Engineering a nanobody against a Sulfurimonas nucleotidyltransferase family protein

The surface covered by this nanobody, on a nucleotidyltransferase family protein from Sulfurimonas sp., comprised a loop bearing a tryptophan, the helix that followed it, and the edge of a nearby β-strand with a few residues beyond its end. All structures described here were computed, and every verdict rested on a predicted score for the interface, with no affinity measured.

Target sequence: MKNRKYGSTKNLSLAELKNKIDSLSYIKTAFLFGSRASGETHAKSDYDFAFEMEKLPEEHWGMQAKAWMDVCDVLGVKEYDVDIIDLSSADSYLKRAIAQNYILLKGDKSDISQLLG

Starting nanobody: QVQLVESGGGLVQAGGSLRLSCVVSGSDFGLDDYGWYRQAPGKQRELVAAIESDGTTRYVDSVKGRFTISKDNAKKTVYLQMNSLKPEDTADYFCNLQSSGPYIRPVWGQGTQVTVSS

Here is the predicted structure of the unmutated complex.
Amino acid sequence: MKNRKYGSTKNLSLAELKNKIDSLSYIKTAFLFGSRASGETHAKSDYDFAFEMEKLPEEHWGMQAKAWMDVCDVLGVKEYDVDIIDLSSADSYLKRAIAQNYILLKGDKSDISQLLG
Amino acid sequence: QVQLVESGGGLVQAGGSLRLSCVVSGSDFGLDDYGWYRQAPGKQRELVAAIESDGTTRYVDSVKGRFTISKDNAKKTVYLQMNSLKPEDTADYFCNLQSSGPYIRPVWGQGTQVTVSS
Repeated sequence: MKNRKYGSTKNLSLAELKNKIDSLSYIKTAFLFGSRASGETHAKSDYDFAFEMEKLPEEHWGMQAKAWMDVCDVLGVKEYDVDIIDLSSADSYLKRAIAQNYILLKGDKSDISQLLG
Repeated sequence: QVQLVESGGGLVQAGGSLRLSCVVSGSDFGLDDYGWYRQAPGKQRELVAAIESDGTTRYVDSVKGRFTISKDNAKKTVYLQMNSLKPEDTADYFCNLQSSGPYIRPVWGQGTQVTVSS
């Protein structure tokens, strides 16, 4: 198990999160949810993201691992500090849970009801 | 817990061959997708080859025709046969398990170093 007693998850501002996620062009829509969206963060709280991603024709396999690595890299956070939901694979129960409390990081507000619906 | 243990790396001259192995424990081996990734110094890990649960394989262009990914269900092992090795193939090679479902949480081995001398 990872030892986190001396460190905390890097605490990025909302503006930083939006800017860094925006740099990943294949992410069409991004939601922050969980404790960091509700404001109930602790020093060791994970970042919980839900993404709608474009499928790249040549790299569609491994896209989830790529997204995970790219997010950790652009945010400067460790891999165990990030959880990601791929919305294309999420069932309606999971989508409704995200819809209870989220922050839109990237994308168009007009698409939210269809994505989380 | 799922564990991935890579082996088979080493020093080889250009034009040579190596076979990497990734022994998997703690998973339902036949249902998961596996991949080989590599990371050169100062670069991000990149996909090299992938094998899906149904046996479908994929390769990045730079290794097509030279590398072959395969698996042995009885030994719960994923292989990467690397032929016609080039100095630019020098990297740490990592085995990866990609779980099904909506949660993205890749499992990685600790890696095995491949060094290709000219």

In the starting model, the target's loop residue W61 was surrounded by nanobody residues D33, L47, A50, E52 and R58. The nanobody's framework met the target helix: Y37, R45 and W108 lay against M69, and Q44 formed hydrogen bonds to D70 and the M69 backbone. CDR3, the third of the nanobody's binding loops, ran along the target strand, where its P102 and I104 made main-chain hydrogen bonds with D86 and I84, respectively. Each mutant was built from, and compared with, the best design so far, called the template.

(1) I104A weakened predicted binding. In the template, this CDR3 isoleucine rested against target residues Q64, I84 and D86 while its backbone paired with that of I84. With alanine, the nanobody could not be placed reliably on the target. Alanine has the same backbone groups, so the loss suggested that the larger hydrophobic side chain helped hold the strand pairing in place.

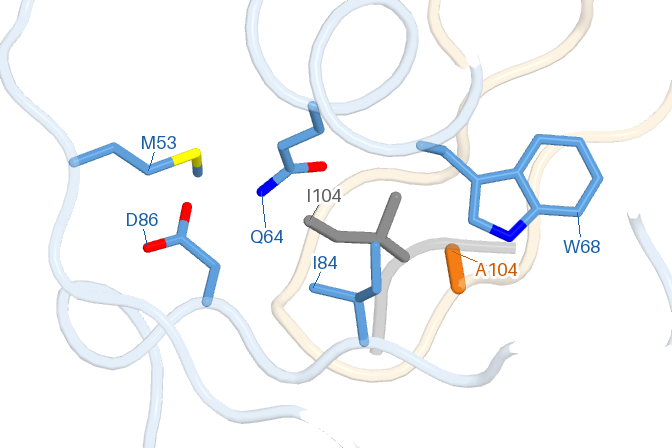
I104A is laid onto the earlier design's pose, with the old side chain in gray, the new one in orange, and target residues M53, Q64, W68, I84 and D86 in blue. Here and below, any dashes link polar atoms that lie close in one sampled model; the text counts only contacts that most of the models share.

(2) N96Y + Q98I left predicted binding about the same. Both original CDR3 residues had only grazed the target around W61, whereas Y96 settled against target A65, and I98 against Q64 and A65. The pose shifted as well. Nanobody R45 gained salt bridges to D73 and E79, and L47 reached K66, but Q44 lost its hydrogen bonds to the helix and E52 parted from W61. The gains and losses may have cancelled, and neither change was kept.

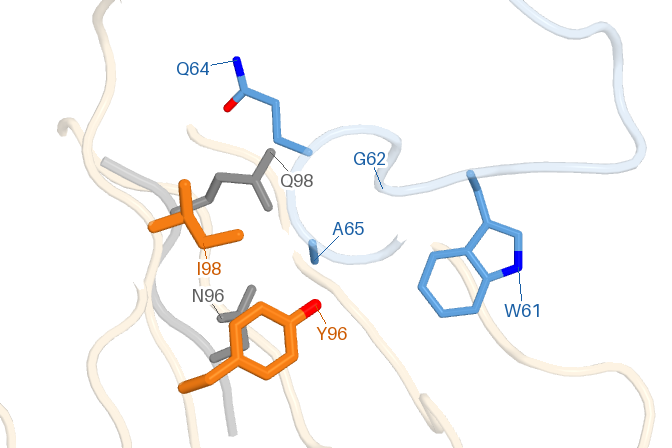
N96Y + Q98I is shown with target residues W61, G62, Q64 and A65.

(3) The I104F mutant was inferior by the score. The isoleucine's contacts with target Q64, I84 and D86 gave way to a complex too uncertain to interpret. Phenylalanine is also hydrophobic, so oiliness alone was evidently insufficient, and its broad, rigid ring probably fitted poorly where a branched chain had sat. The starting design remained the template.

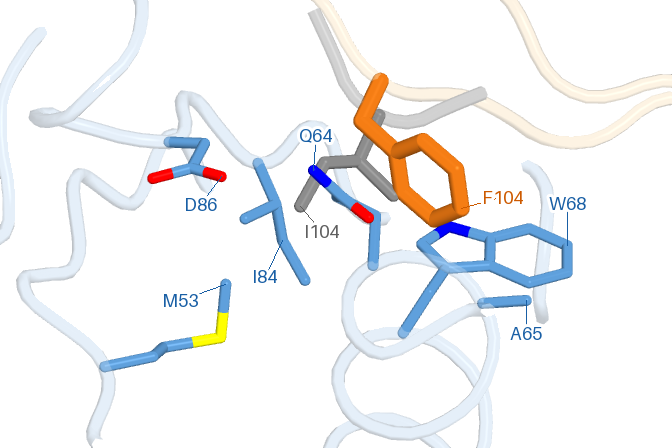
I104F is shown among target residues M53, Q64, A65, W68, I84 and D86.

(4) With R105N, predicted binding became far stronger. The CDR3 arginine had made only glancing contact with target D83, despite their opposite charges. Asparagine lay against W68 and formed hydrogen bonds to D83 and to the backbone of V82 and I84. Its short amide, able both to donate and to accept hydrogen bonds, appeared well matched to a strand edge so close at hand. Nanobody Y103 also gained contact with D83, while Y37 and W108 lost their packing with target M69 and Q44 lost its bond to that residue's backbone. This mutant became the template.

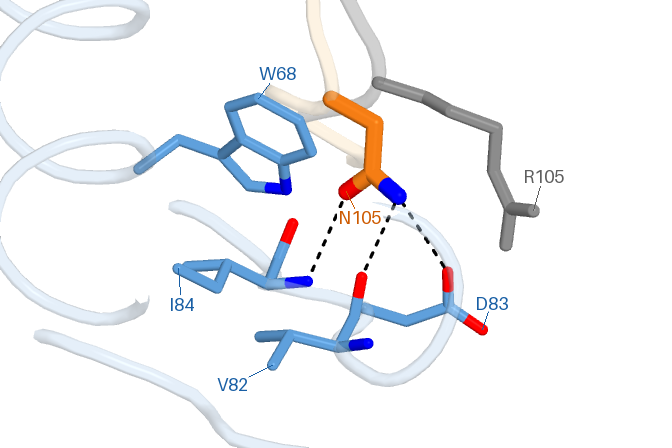
R105N is shown with target residues W68, V82, D83 and I84.

(5) P106V made predicted binding much weaker. The proline, directly after the new asparagine, had nestled against A65 and W68 of the target helix; the valine mutant yielded no dependable model of the complex. The two residues are similar in size, but only proline locks its own backbone into a ring. That restraint may have held CDR3 in shape between the target's strand and helix, and P106 was retained.

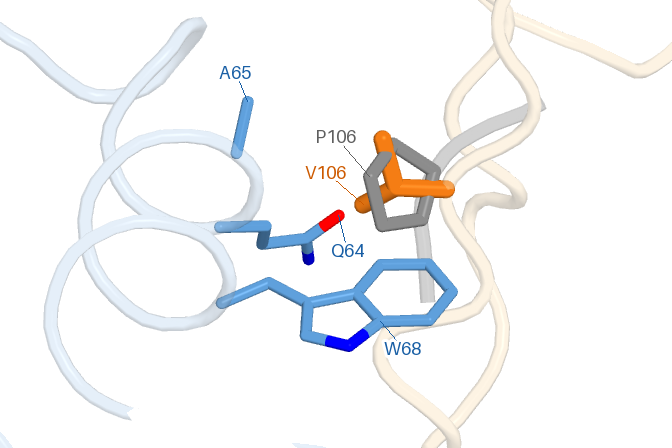
P106V appears beside target residues Q64, A65 and W68.

(6) Y103P was far inferior by the score. The tyrosine had covered target D83 and I85, and with proline no convincing binding arrangement emerged. Position 103 lay between the nanobody residues whose backbones bonded to the target strand. A proline there could have distorted that extended segment as well as removing the tyrosine's packing. The change was discarded.

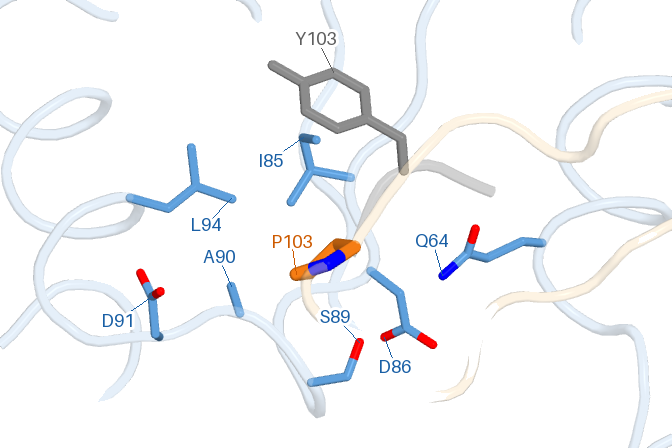
Y103P is shown with nearby target residues, including I85, D86, S89, A90 and L94.

(7) For Y103A + I104L, predicted binding was much weaker. Alanine at 103 scarcely reached target I84 and I85, giving up the tyrosine's packing on the strand. Leucine at 104 preserved the isoleucine's contacts and backbone hydrogen bond and also reached target M53, while nanobody R45 lost contact with M69. The shortened side chain at 103 was a plausible cause, but neither change was tested alone, so leucine could not be cleared. Both were dropped.

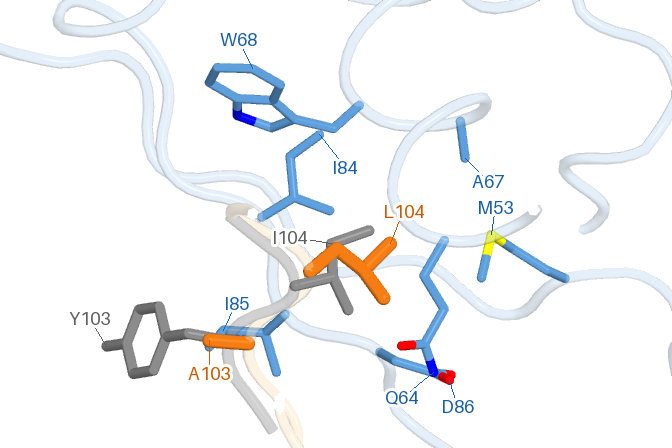
Y103A + I104L is shown with target residues including M53, Q64, I84, I85 and D86.

(8) G35W + P106M proved far inferior by the score and was set aside. In the template, G35 of CDR1 just brushed target W61, and P106 sat against A65 and W68. The mutant's position on the target was too uncertain for new contacts to be assigned. Losing the proline might have been enough, given the result with P106V, although a tryptophan in place of glycine could also have crowded the interface.

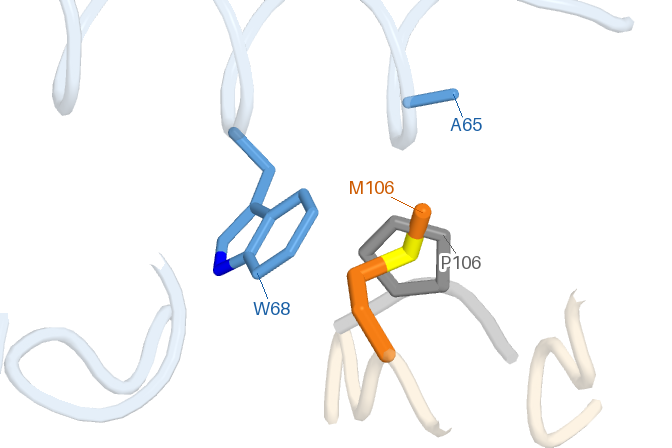
The P106M change of G35W + P106M is shown with target residues A65 and W68.

(9) I104F, now made in the template carrying N105, gave far weaker predicted binding. Once again, replacing the isoleucine that lay against target Q64, I84 and D86 left no trustworthy pose. The hydrogen bonds available from the neighboring asparagine did not rescue the aromatic ring, which supported the inference that this site was selective for shape. I104 stayed.

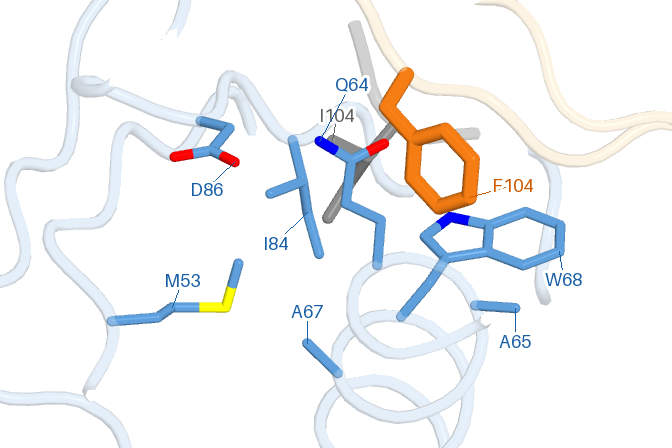
I104F is shown amid target residues M53, Q64, A65, A67, W68, I84 and D86.

(10) Q98E + Y103L strengthened predicted binding. Leucine at 103 lay against the same target residues as the tyrosine, D83 and I85, so an aliphatic side chain could serve on that side of the strand. At 98, the glutamine's packing against target W61 was replaced by only faint contacts from glutamate to H60, W61, G62 and Q64. These contacts did not explain the gain, and it could not be assigned to either change alone. Both joined N105 in the new template.

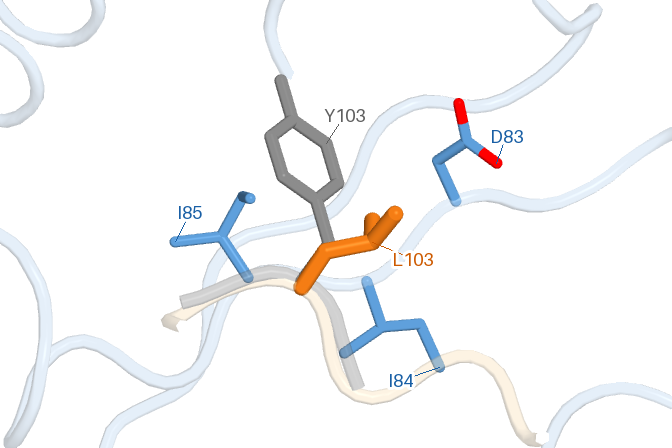
The Y103L change of Q98E + Y103L is shown with target residues D83, I84 and I85.

(11) T56S + R58K was level with the template by the score. Neither threonine nor serine at 56, in CDR2, made lasting contact with the target. Lysine at 58 leaned on target W61 as arginine had, consistent with both offering a long, positively charged side chain to the ring. Nanobody W108 gained contact with target A65 without evident benefit, and the pair was not carried forward.

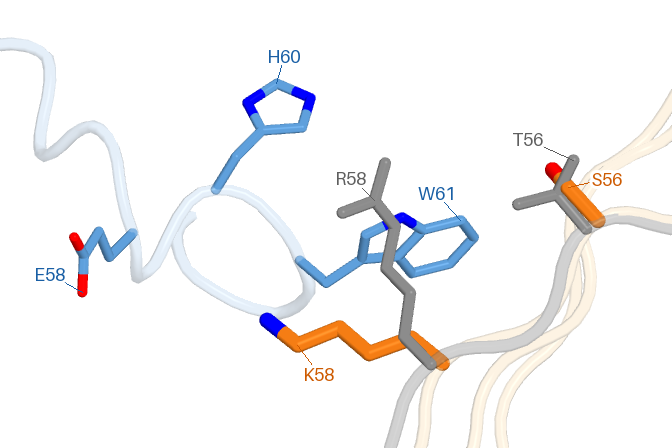
T56S + R58K is shown near target residues E58, H60 and W61.

(12) D32N made no appreciable difference to predicted binding. This CDR1 position had no persistent contact with the target before or after the change, which was probably why removing its negative charge mattered so little. The template kept D32.

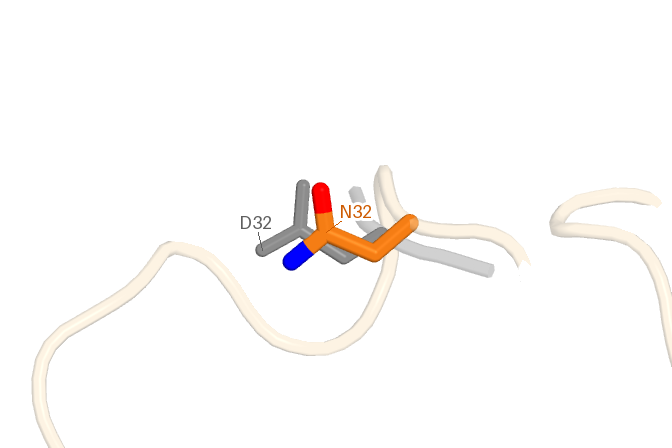
D32N is shown with no target residue close enough to be drawn.

(13) Predicted binding was weaker with S99R, which was not adopted. Serine at this CDR3 position only skimmed target Q64, and the much longer arginine did no more. The contacts offered no explanation, although an effect of the larger side chain on the loop's conformation was possible.

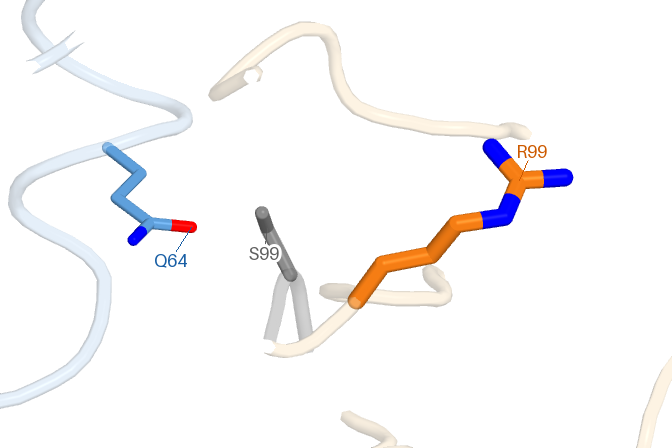
S99R appears beside target residue Q64.

(14) I51A scored about as well as the template. The CDR2 isoleucine had been at the very fringe of target W61, and alanine made no consistent contact. Although its neighbors A50 and E52 lay against that tryptophan, position 51 seemed to contribute little to the interface. The template was unchanged.

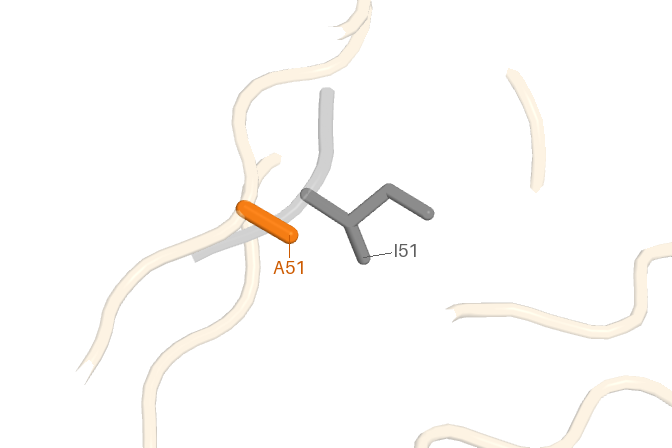
I51A is shown without target residues, none being near enough to draw.

(15) S99D + L103Y was far inferior by the score. Aspartate at 99 lost the serine's marginal contact with target Q64, while the restored tyrosine at 103 covered D83 and I85 just as leucine had. Tyrosine had been tolerated in earlier templates, so suspicion fell on the aspartate, which put another negative charge beside the nanobody's E98. The reversion might also have undone an earlier gain, however, and the two effects could not be separated. Neither change was kept.

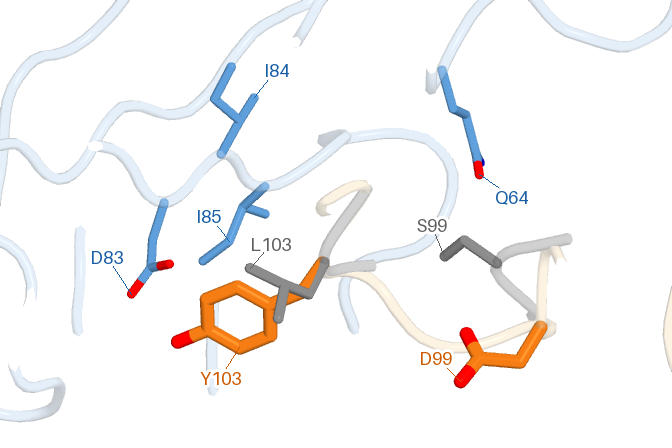
S99D + L103Y is shown with target residues Q64, D83, I84 and I85.

(16) S99Y weakened predicted binding and was rejected. The serine's light touch on target Q64 disappeared, and tyrosine found no stable partner on the target. Mutants with a positive, a negative and an aromatic residue at 99 had now all fared worse, albeit with a second change in the aspartate case. Direct contacts did not account for this pattern; perhaps the small serine suited the conformation of CDR3 itself.

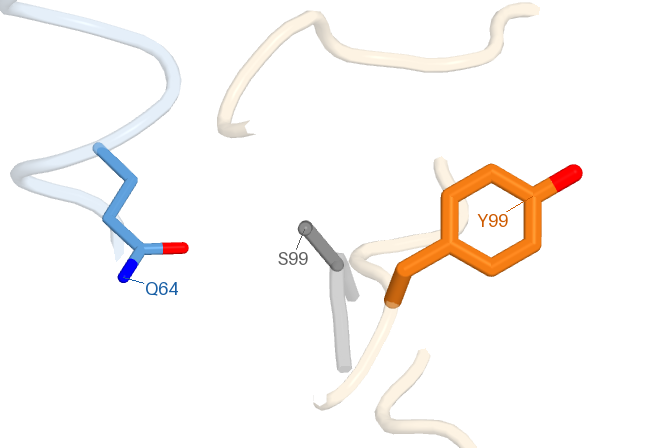
S99Y is shown with target residue Q64.

The best design overall was mutant 10, which carried Q98E + Y103L + R105N relative to the start. Its predicted binding was far stronger than that of the starting nanobody, and its interface was modelled with confidence.

Final nanobody: QVQLVESGGGLVQAGGSLRLSCVVSGSDFGLDDYGWYRQAPGKQRELVAAIESDGTTRYVDSVKGRFTISKDNAKKTVYLQMNSLKPEDTADYFCNLESSGPLINPVWGQGTQVTVSS

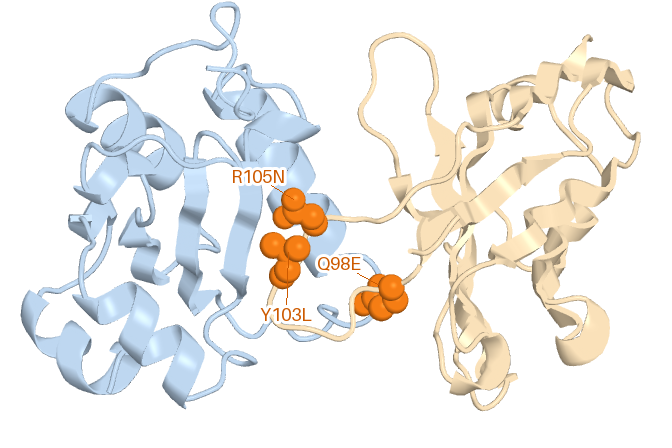
The whole final complex is shown with the target in pale blue, the nanobody in pale orange, and the side chains that differ from the start as orange spheres.

Against this target, the predictions favored an interface built on nanobody residues 102 to 106. P102 and I104 paired with the backbone of target D86 and I84, with P102 also covering I85, S89, A90 and L94. Position 103 was best served by a substantial hydrophobic side chain across target D83 and I85, the preferred form being leucine accompanied by E98. Isoleucine was favored at 104, and proline at 106 against target A65 and W68. The clearest single gain came from asparagine at 105, a short polar residue able to hydrogen-bond to the strand edge.

Around this core, nanobody L47, A50, E52 and R58 enclosed target W61, while Y37, Q44 and R45 met the helix, although most of these positions were never varied. The changes tried at 32, 51, 56 and 58 made little difference. The predictions argued against alanine or phenylalanine at 104, proline at 103 and probably alanine there too, losing the proline at 106, and replacing the small serine at 99 with a bulkier residue.